Designing an antibody against an arginine-rich face of ribonuclease P protein

An arginine-rich surface poses a mixed chemical problem. Each arginine ends in a flat, positively charged group, carried on a flexible hydrocarbon stem, so a binder can pair with the charge or lie against the side chain. This site on the ribonuclease P protein component of Streptomyces bikiniensis sets such arginines among hydrophobic residues, a few acidic ones and stretches of exposed backbone.

The target sequence: MLPTENRLRRREDFATAVRRGRRAGRPLLVVHLRSGATDPHAPGESAPPTRAGFVVSKAVGGAVVRNQVKRRLRHLVCDRLSALPPGSLVVVRALPGAGDADHAQLARDLDAALQRLLGGGTR

The starting antibody Fv: VH: QVQLQQSGPRLVRPSQTLSLTCAISGDSITNTDVLWSWIRQSPSRGLEWLGRTFYRGKFYNYYAVSVKSRITVNPDTSRNQFTLQLNSVTPEDTALYYCARTDLLLGEGIYFDYWGQGTLVTVSS VL: QSALTQPASVSGSPGQSITISCTGTSSDVDFLNYASWYQQHPDKAPKVLLYDVSKRASGVSSRFSGSKSGNTASLTISGLQAEDQADYHCSSDEDNVYVVFGGGTKLTVL

Predicted starting complex, target first:
């Protein structure tokens, strides 16, 4: 699962990823990515870990469905942490259809969104 | 060449249901790389997106907030078409209705690369 | 609750360049990163000209170009021709779900 140090928890950090990051939307989910969100590093100082947060509103479904979607998204992002720039803030927002989607469709949309954010805009 | 051919009645009485059909040729309603939308146009409101259907192992629908309580978009795989139903219409629903396709491979945003010919629907007594 | 504002009309003479603006009401400058533009002749369906701000759709003349600055996307038509007389619509998506259109701009070629 997603380790504690990789969990985005503060409302302020969610707002930073959404307002100051780049956005890529797919039919089942939206990804916000703020890369390089840390201060410049002193020699010998490591970057903070990448942190991920998840937004799953009532539009997705009932509490059981929302918790299931959130668990699936955490797993998918956990498997992809190494592909994100060090110190990134990432927020994944489930769109209404995510409640009826299977794991493969969520993964397809997540990968397409991440590909656009990492490949198209940062070069 | 993708073509979208519309059909349906052009006059509807207030409080009844508006129903229009968009038949697809040159593409499939189950193409996972596209979205299928209904859009309308009136002199007072301009172009207005109403909703879409799309396929990801099954069909999903997203609707504009302004019509969400009255709209249904129905895909039909056997006829390769999709239907707009708009319930409880009023004269404000008088408009030129279009179906349209969004390509997901070339663009990052939502845009409409193919449009139906348009159907003018008048809502009056 | 985003909206897109276009001028109601613009005009130009053959050979000139004209620009049509499309301004968002939101302070989110990234809203218009997905702007698209459509040309609509009388009694015809809209036809896509540009998507993602500046990418031309297949078969669209290089006389049509697009740009964005802050909350404003722009369509520029260079070397204006009589057949460019039409209505022009901008659009963008909100949250990759909802589509918003501008009110449209009538271009008159004098």
């Amino acid at each position: 699962m997603l380790p504690t140090e990789n969990r985005l928890r503060r409302r302020e950090d969610f707002a930073t990823a959404v307002r100051r990051g780049r956005r890529a939307g797919r039919p089942l989910l939206v990804v916000h990515l703020r890369s390089g969100a840390t201060d410049p590093h002193a020699p010998g100082e490591s970057a903070p870990p990448t942190r991920a947060g998840f937004v799953v509103s009532k539009a997705v479904g009932g509490a059981v469905v929302r918790n299931q979607v959130k668990r699936r998204l955490r797993h998918l992002v956990c498997d992809r942490l190494s592909a994100l720039p060090p110190g990134s803030l990432v927020v994944v927002r489930a769109l209404p259809g995510a409640g009826d989607a299977d794991h493969a469709q969520l993964a397809r949309d997540l990968d397409a969104a991440l590909q656009r954010l990492l490949g198209g805009g940062t070069r | 060449q993708v073509q979208l051919q519309q059909s349906g009645p052009r006059l509807v009485r207030p409080s009844q249901t508006l129903s229009l059909t968009c038949a697809i040729s040159g593409d499939s309603i189950t193409n996972t790389d596209v979205l299928w939308s209904w859009i309308r146009q009136s002199p007072s409101r301009g172009l207005e997106w109403l909703g879409r259907t799309f396929y990801r192992g099954k069909f999903y629908n997203y609707y504009a907030v302004s019509v969400k309580s009255r709209i249904t978009v129905n895909p039909d795989t056997s006829r390769n078409q999709f239907t707009l139903q708009l319930n409880s219409v009023t004269p404000e629903d008088t408009a030129l209705y279009y179906c349209a396709r969004t390509d997901l491979l070339l663009g990052e945003g939502i845009y409409f690369d193919y449009w139906g010919q348009g159907t003018l629907v008048t809502v009056s007594s | 609750q985003s909206a897109l504002t276009q001028p109601a009309s613009v005009s130009g003479s053959p050979g000139q360049s004209i620009t049509i603006s499309c301004t968002g009401t939101s302070s989110d400058v990234d809203f218009l990163n997905y702007a698209s533009w459509y040309q609509q002749h009388p009694d015809k369906a809209p036809k896509v000209l540009l998507y993602d701000v500046s990418k031309r759709a297949s078969g669209v003349s290089s006389r049509f170009s697009g740009s964005k600055s802050g909350n404003t996307a722009s369509l520029t038509i260079s070397g204006l021709q009589a057949e460019d007389q039409a209505d022009y619509h901008c659009s963008s998506d909100e949250d990759n779900v909802y589509v918003v259109f501008g009110g449209g701009t009538k271009l008159t070629v004098l």

All structures and changes in binding here come from computation, not experiment. Antibody residues carry HC for the heavy chain or LC for the light chain, and residues with neither label belong to the target. Numbering runs sequentially along each chain. Each design is made from the baseline, the best design so far.

1. The first design pairs E to W at position 108 of HC with N to W at position 96 of LC, and predicted affinity is far higher. In CDR-H3, HC E108 rests only against R116, whereas the tryptophan also reaches R22, R23, A24 and L117. In CDR-L3, LC W96 gives up the asparagine's hydrogen bonds to the G25 and R26 backbone but covers R23, G25, R26, P27 and V30. Broader packing probably helps, though this design cannot divide the credit. Both substitutions enter the baseline.

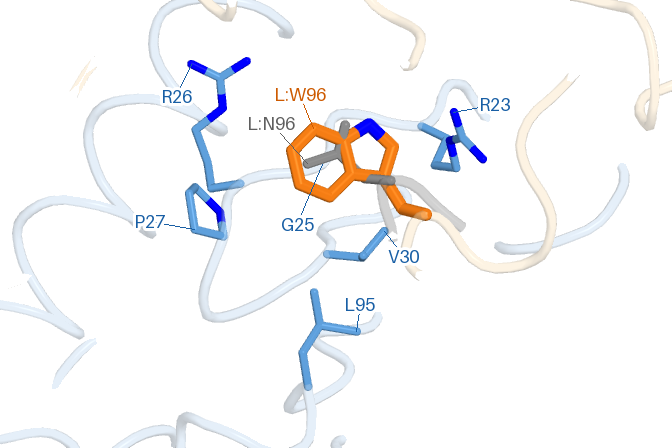
LC N to W at position 96 beside target R23, G25, R26 and V30, with the old side chain gray, the new one orange and the target blue. In every panel, a dashed line is a polar contact in that particular model; the text goes by what most predictions agree on, which may be fewer bonds.

2. Changing Y to L at position 60 of HC, in CDR-H2, gives a poorer predicted binder. The tyrosine touches L28, G97, D100 and A101 and hydrogen bonds to the D100 backbone. Leucine keeps only the packing against G97 and D100, and the antibody shifts on the target. The ring's reach, its hydroxyl or both appear to matter, and the tyrosine stays.

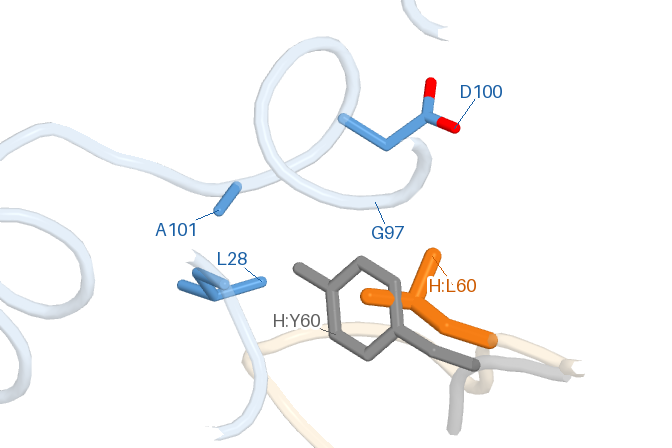
HC Y to L at position 60, with target L28, G97, D100 and A101.

3. With W to H at position 96 of LC, predicted affinity is lower. Histidine gains a hydrogen bond to the G25 backbone and still meets R26, but it no longer lies against R23, P27 or V30. The new bond apparently cannot repay the lost coverage, so the baseline stands.

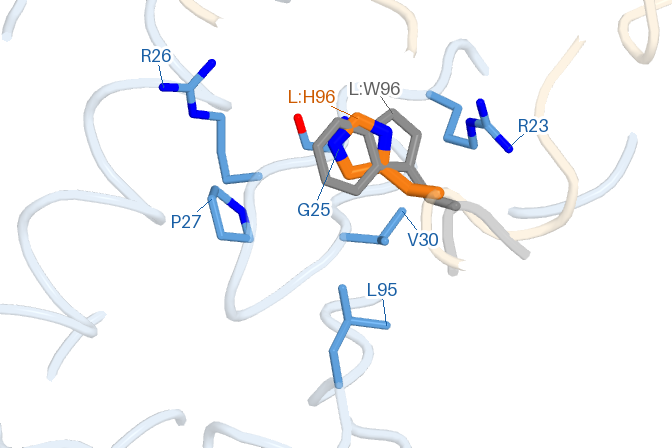
LC W to H at position 96, near target R23, G25, R26 and V30.

4. Combining W to E at position 108 of HC with D to N at position 95 of LC leaves predicted affinity about the same. HC E108 loses R22 and L117, but forms salt bridges with R23 and R116 and hydrogen bonds to the A24 and G25 backbone. LC N95 keeps the aspartate's backbone hydrogen bond to R93. Polar contacts may be standing in for lost packing. Neither substitution is kept.

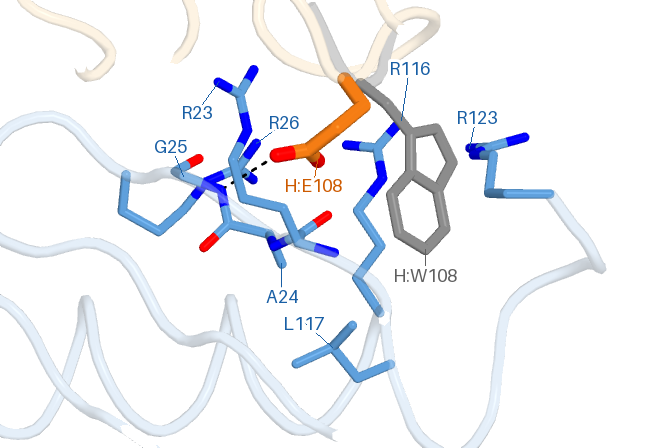
HC W to E at position 108, among target R23, A24, G25 and R116.

5. L to K at position 106 of HC, together with W to E at position 108 of HC, makes a poorer predicted binder. Leucine and lysine alike only graze R116. This time HC E108 merely rests against R116, without salt bridges, and LC W96 loses R23. The nearby lysine might compete for the glutamate's charge, but the contacts do not establish that. The pair is dropped.

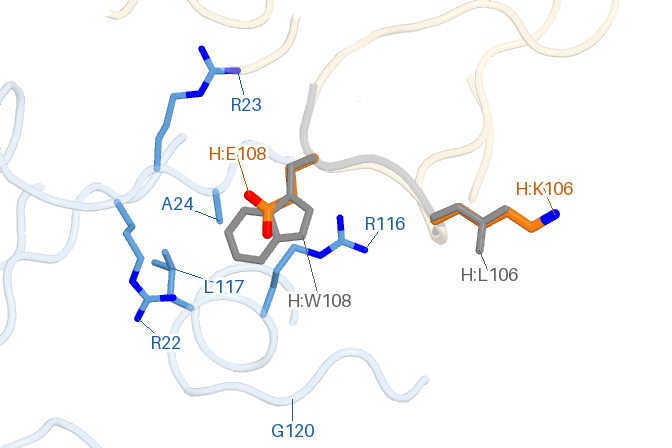
HC L to K at position 106 and W to E at position 108, with target R23, R116 and L117.

6. Predicted affinity is far lower when HC takes W to A at position 108 and G to Y at position 109. Alanine abandons the tryptophan's broad patch and scarcely reaches R23. HC Y109, replacing a glycine with little contact, settles on G25, R26 and V30 and hydrogen bonds to the R26 backbone. That is the surface LC W96 uses, so crowding may add to the cost. HC K58 also loses contacts with D100, and the design is set aside.

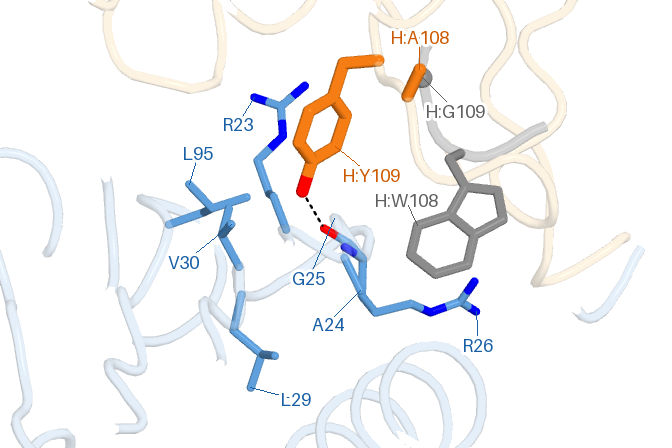
HC W to A at position 108 and G to Y at position 109, beside target R23, G25, R26 and V30.

7. This design joins R to S at position 56 of HC with W to N at position 96 of LC, and predicted affinity barely moves. In CDR-H2, serine gives up packing and a salt bridge with D109, but also removes a positive charge close to target R108. LC N96 hydrogen bonds to R23 and R93 and touches V30 and L95, leaving the stretch from G25 to P27. Gains and losses may cancel, and the baseline is unchanged.

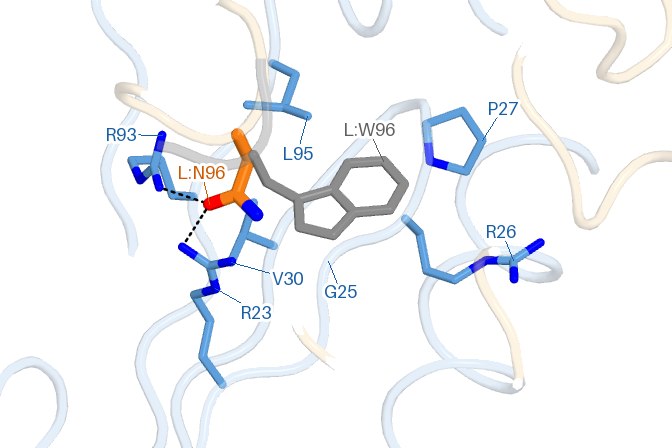
LC W to N at position 96, with target R23, V30, R93 and L95.

8. On its own, W to D at position 108 of HC yields a poorer predicted binder. Aspartate makes a salt bridge with R116 and bonds to R23 through its own backbone, but the tryptophan's packing disappears. A complementary charge on so short a side chain seems too little compensation, and it is not adopted.

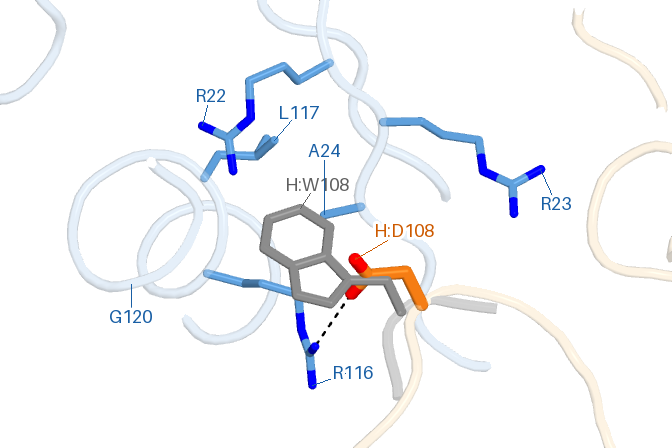
HC W to D at position 108, near target R22, R23, A24 and R116.

9. After W to K at position 96 of LC, predicted affinity is far lower. Lysine still lies along G25 and R26, but loses R23, P27 and V30 and brings its positive charge close to R26. Repulsion on top of lost packing is the likely cause. The tryptophan remains.

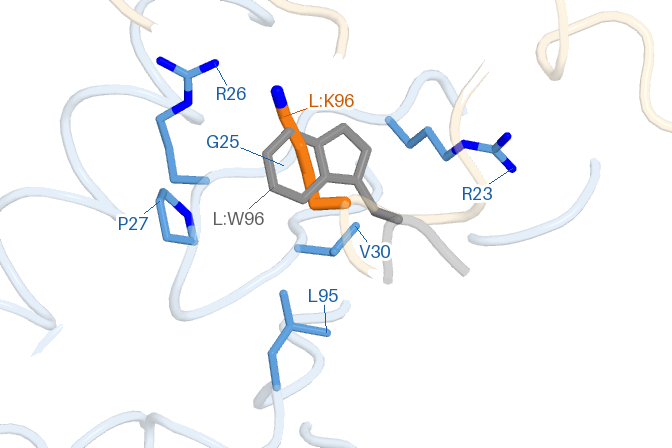
LC W to K at position 96, beside target G25, R26 and P27.

10. Two HC substitutions, F to Y at position 54 and L to E at position 105, produce a much poorer predicted binder. In CDR-H2, HC Y54 gains a hydrogen bond to the P27 backbone but loses the phenylalanine's contact with L28, as does nearby HC Y60. In CDR-H3, HC E105 keeps the leucine's backbone bond to R116. Disturbed packing around L28 is a plausible explanation, although neither substitution is tested alone. Both are discarded.

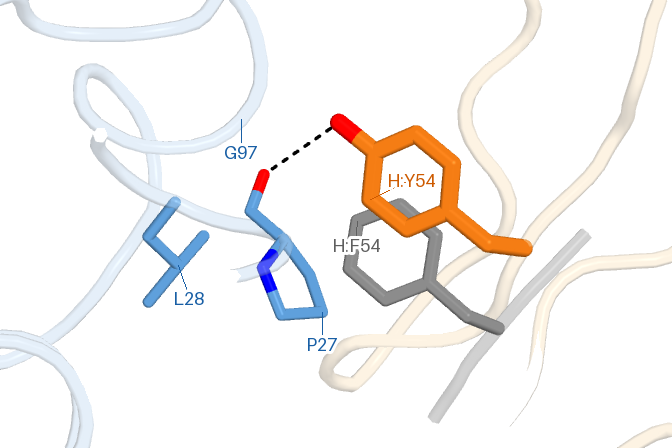
HC F to Y at position 54, with target P27, L28 and G97.

11. W to E at position 108 of HC plus W to Y at position 96 of LC gives a comparable predicted binder. The glutamate covers less than the tryptophan but forms a salt bridge with R116. LC Y96 retains R23, G25, R26 and V30, trades P27 for L95 and hydrogen bonds to the G25 backbone. The substitutions could each be neutral or could offset one another, and the baseline holds.

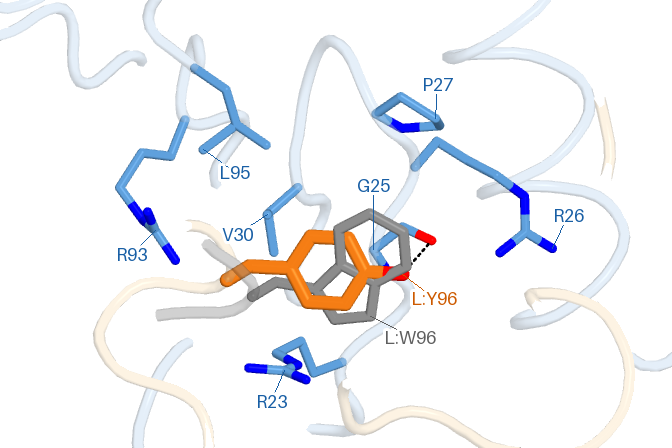
LC W to Y at position 96, among target R23, G25, V30 and L95.

12. Predicted affinity is lower with W to A at position 96 of LC. Alanine only brushes R23, G25, V30 and L95, leaving the tryptophan's patch largely uncovered, and HC W108 loses its packing against R23. Side-chain bulk appears useful here, so alanine is not carried forward.

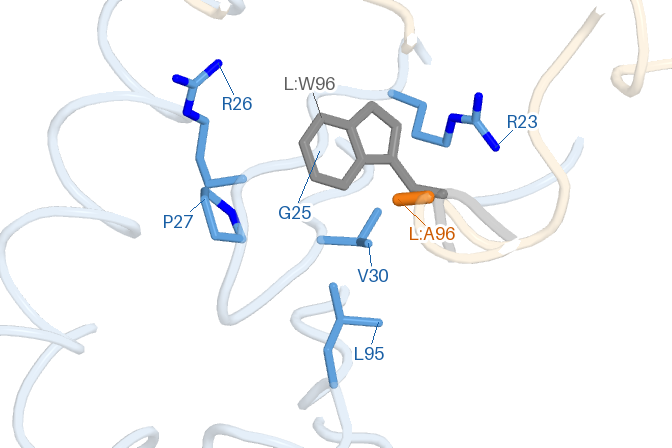
LC W to A at position 96, near target R23, G25, V30 and L95.

13. Made alone, W to E at position 108 of HC gives a slightly poorer predicted binder. Glutamate loses R22 and L117, but pairs with R23 and R116 and hydrogen bonds to the A24 and G25 backbone. Its extra length may explain why it costs less than aspartate. This design is not kept, but it differs from the start only by LC W96, which implies that the LC substitution supplies most of the gain in design 1.

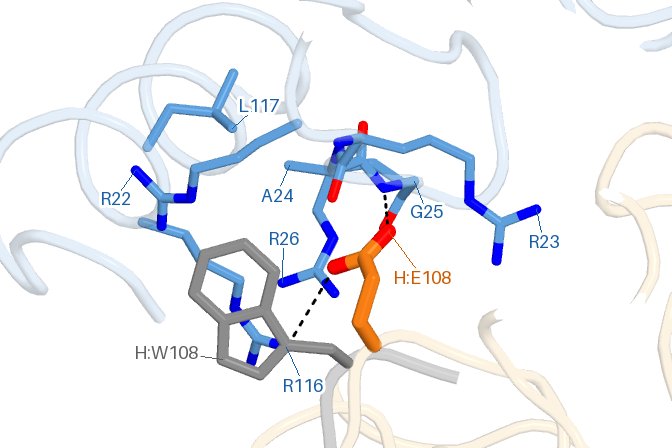
HC W to E at position 108, with target R23, A24, G25 and R116.

14. When K to R at position 58 of HC accompanies W to V at position 96 of LC, predicted affinity is far lower. In the baseline, HC K58 in CDR-H2 holds D100 through a salt bridge and a hydrogen bond, while LC W96 covers the patch around G25. The new complex cannot be placed reliably, so contacts cannot explain the result or assign blame. Neither substitution is retained.

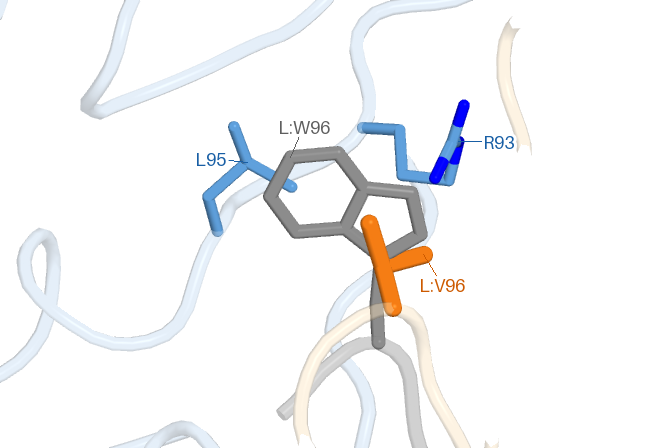
LC W to V at position 96 near target R93 and L95, with the old binder laid onto the new pose.

15. T to E at position 32 and G to S at position 57, both in HC, leave predicted affinity essentially unchanged. In CDR-H1, glutamate turns the threonine's hydrogen bond with target R108 into a salt bridge. In CDR-H2, serine hydrogen bonds to Q105, which the glycine hardly reaches. Meanwhile HC K58 loses its salt bridge with D100 and HC R56 slips off L28, perhaps cancelling those gains. The baseline carries on without them.

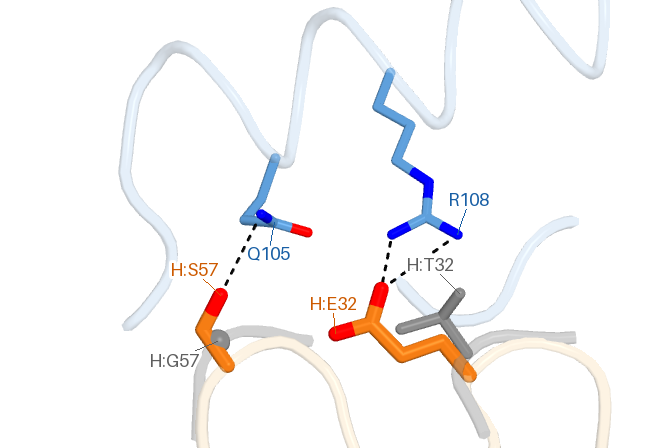
HC T to E at position 32 and G to S at position 57, beside target Q105 and R108.

16. With W to H at position 96 and V to Y at position 97, both in LC, predicted affinity is about level with the baseline. Histidine again bonds to the G25 backbone while losing R23 and V30. LC Y97 rests on target P96, where the valine meets L95, and LC D28 gains a salt bridge with R23. Since histidine alone does worse, the tyrosine seems to compensate, but the pair is not taken up.

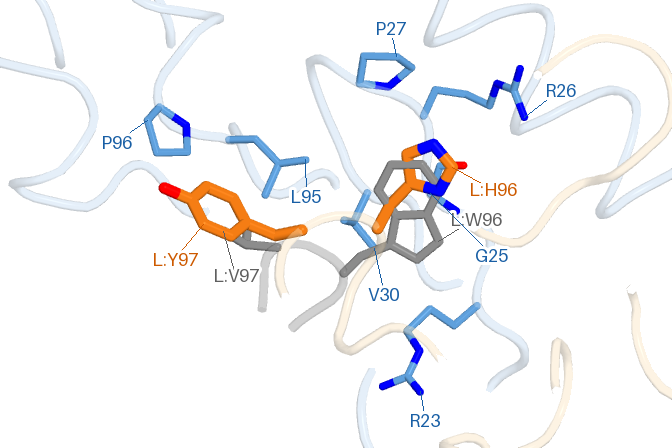
LC W to H at position 96 and V to Y at position 97, with target G25, R26, L95 and P96.

17. By itself, W to Y at position 96 of LC makes a better predicted binder. Tyrosine lets go of P27 but keeps R23, G25, R26 and V30, and adds a hydrogen bond to the G25 backbone. The backbones of HC L104 and HC W108 also gain bonds to R116 and R23, respectively. The smaller ring may fit more comfortably, a benefit that HC E108 probably masks in design 11. LC Y96 joins the baseline.

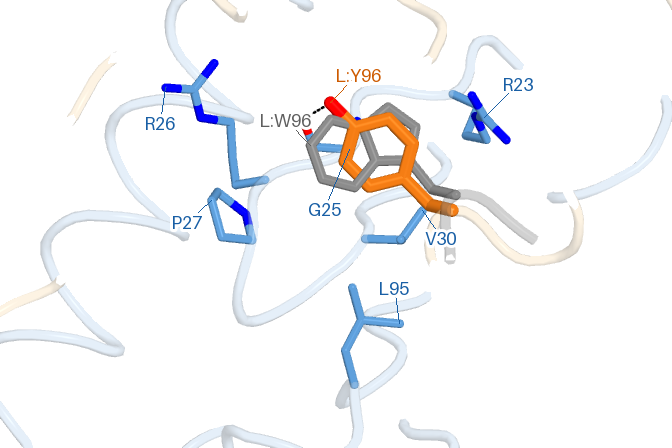
LC W to Y at position 96, beside target R23, G25, R26 and V30.

18. Predicted affinity is slightly higher after D to E at position 95 and Y to F at position 96, both in LC. The longer LC E95 keeps its backbone bond to R93 and adds packing and a salt bridge there. LC F96 covers the same residues as the tyrosine without the bond to G25, suggesting that the hydroxyl is dispensable in this setting. The small gain belongs to the pair, and both are kept.

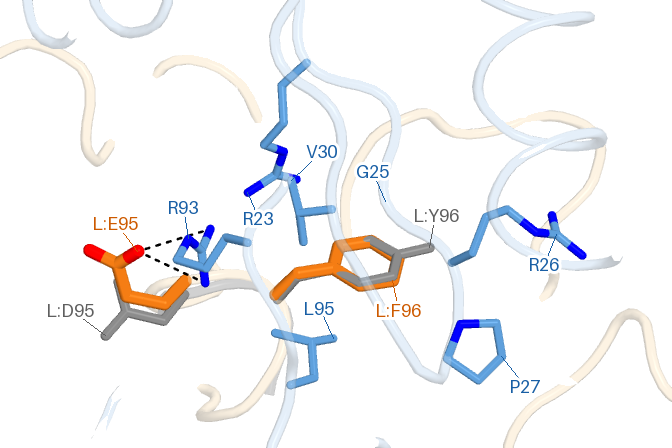
LC D to E at position 95 and Y to F at position 96, with target R23, G25, V30 and R93.

Design 18 is the best overall, a far better predicted binder than the start, with a confidently modelled interface. Its net substitutions are E to W at position 108 of HC, D to E at position 95 of LC and N to F at position 96 of LC.

The final sequence: VH: QVQLQQSGPRLVRPSQTLSLTCAISGDSITNTDVLWSWIRQSPSRGLEWLGRTFYRGKFYNYYAVSVKSRITVNPDTSRNQFTLQLNSVTPEDTALYYCARTDLLLGWGIYFDYWGQGTLVTVSS VL: QSALTQPASVSGSPGQSITISCTGTSSDVDFLNYASWYQQHPDKAPKVLLYDVSKRASGVSSRFSGSKSGNTASLTISGLQAEDQADYHCSSDEEFVYVVFGGGTKLTVL

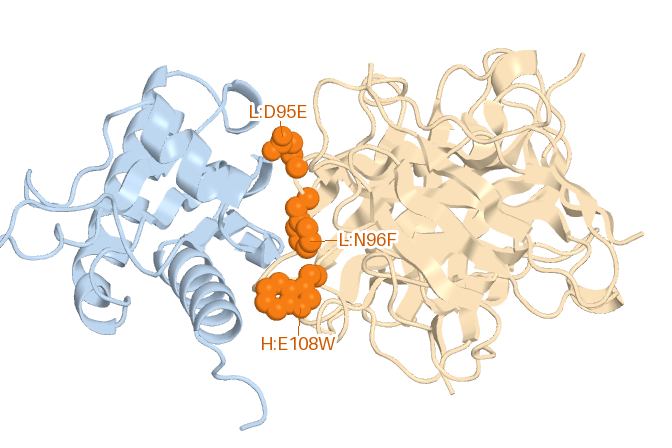
The whole final complex, with the target pale blue, the binder pale orange and the side chains that differ from the start as orange spheres.

Above all, the predictions favor an uncharged aromatic ring at LC position 96, spanning R23, G25, R26 and V30. Tyrosine improves on tryptophan, and phenylalanine serves well beside LC E95. Histidine and alanine fall short as single substitutions, and lysine next to R26 is especially unfavorable. At HC position 108, they favor tryptophan against R23, A24 and R116, with glutamate close behind and the shorter aspartate further back.

Around these rings, the final model pairs acids with arginines: LC E95 with R93, LC D93 with R23, LC D30 with R19 and HC D33 with R26. The CDR-H3 backbone holds R116, HC K58 meets D100, and the aromatic HC F54, HC Y60 and HC Y62 cover the loops around L28 and G97. Replacing HC Y60 with leucine costs predicted affinity, and a new salt bridge or hydrogen bond offers no assured gain when other contacts slip. The predictions therefore favor a binder that lays aromatic rings across this surface, reaches its arginines with acids where no packing is sacrificed, and avoids adding positive charge beside them.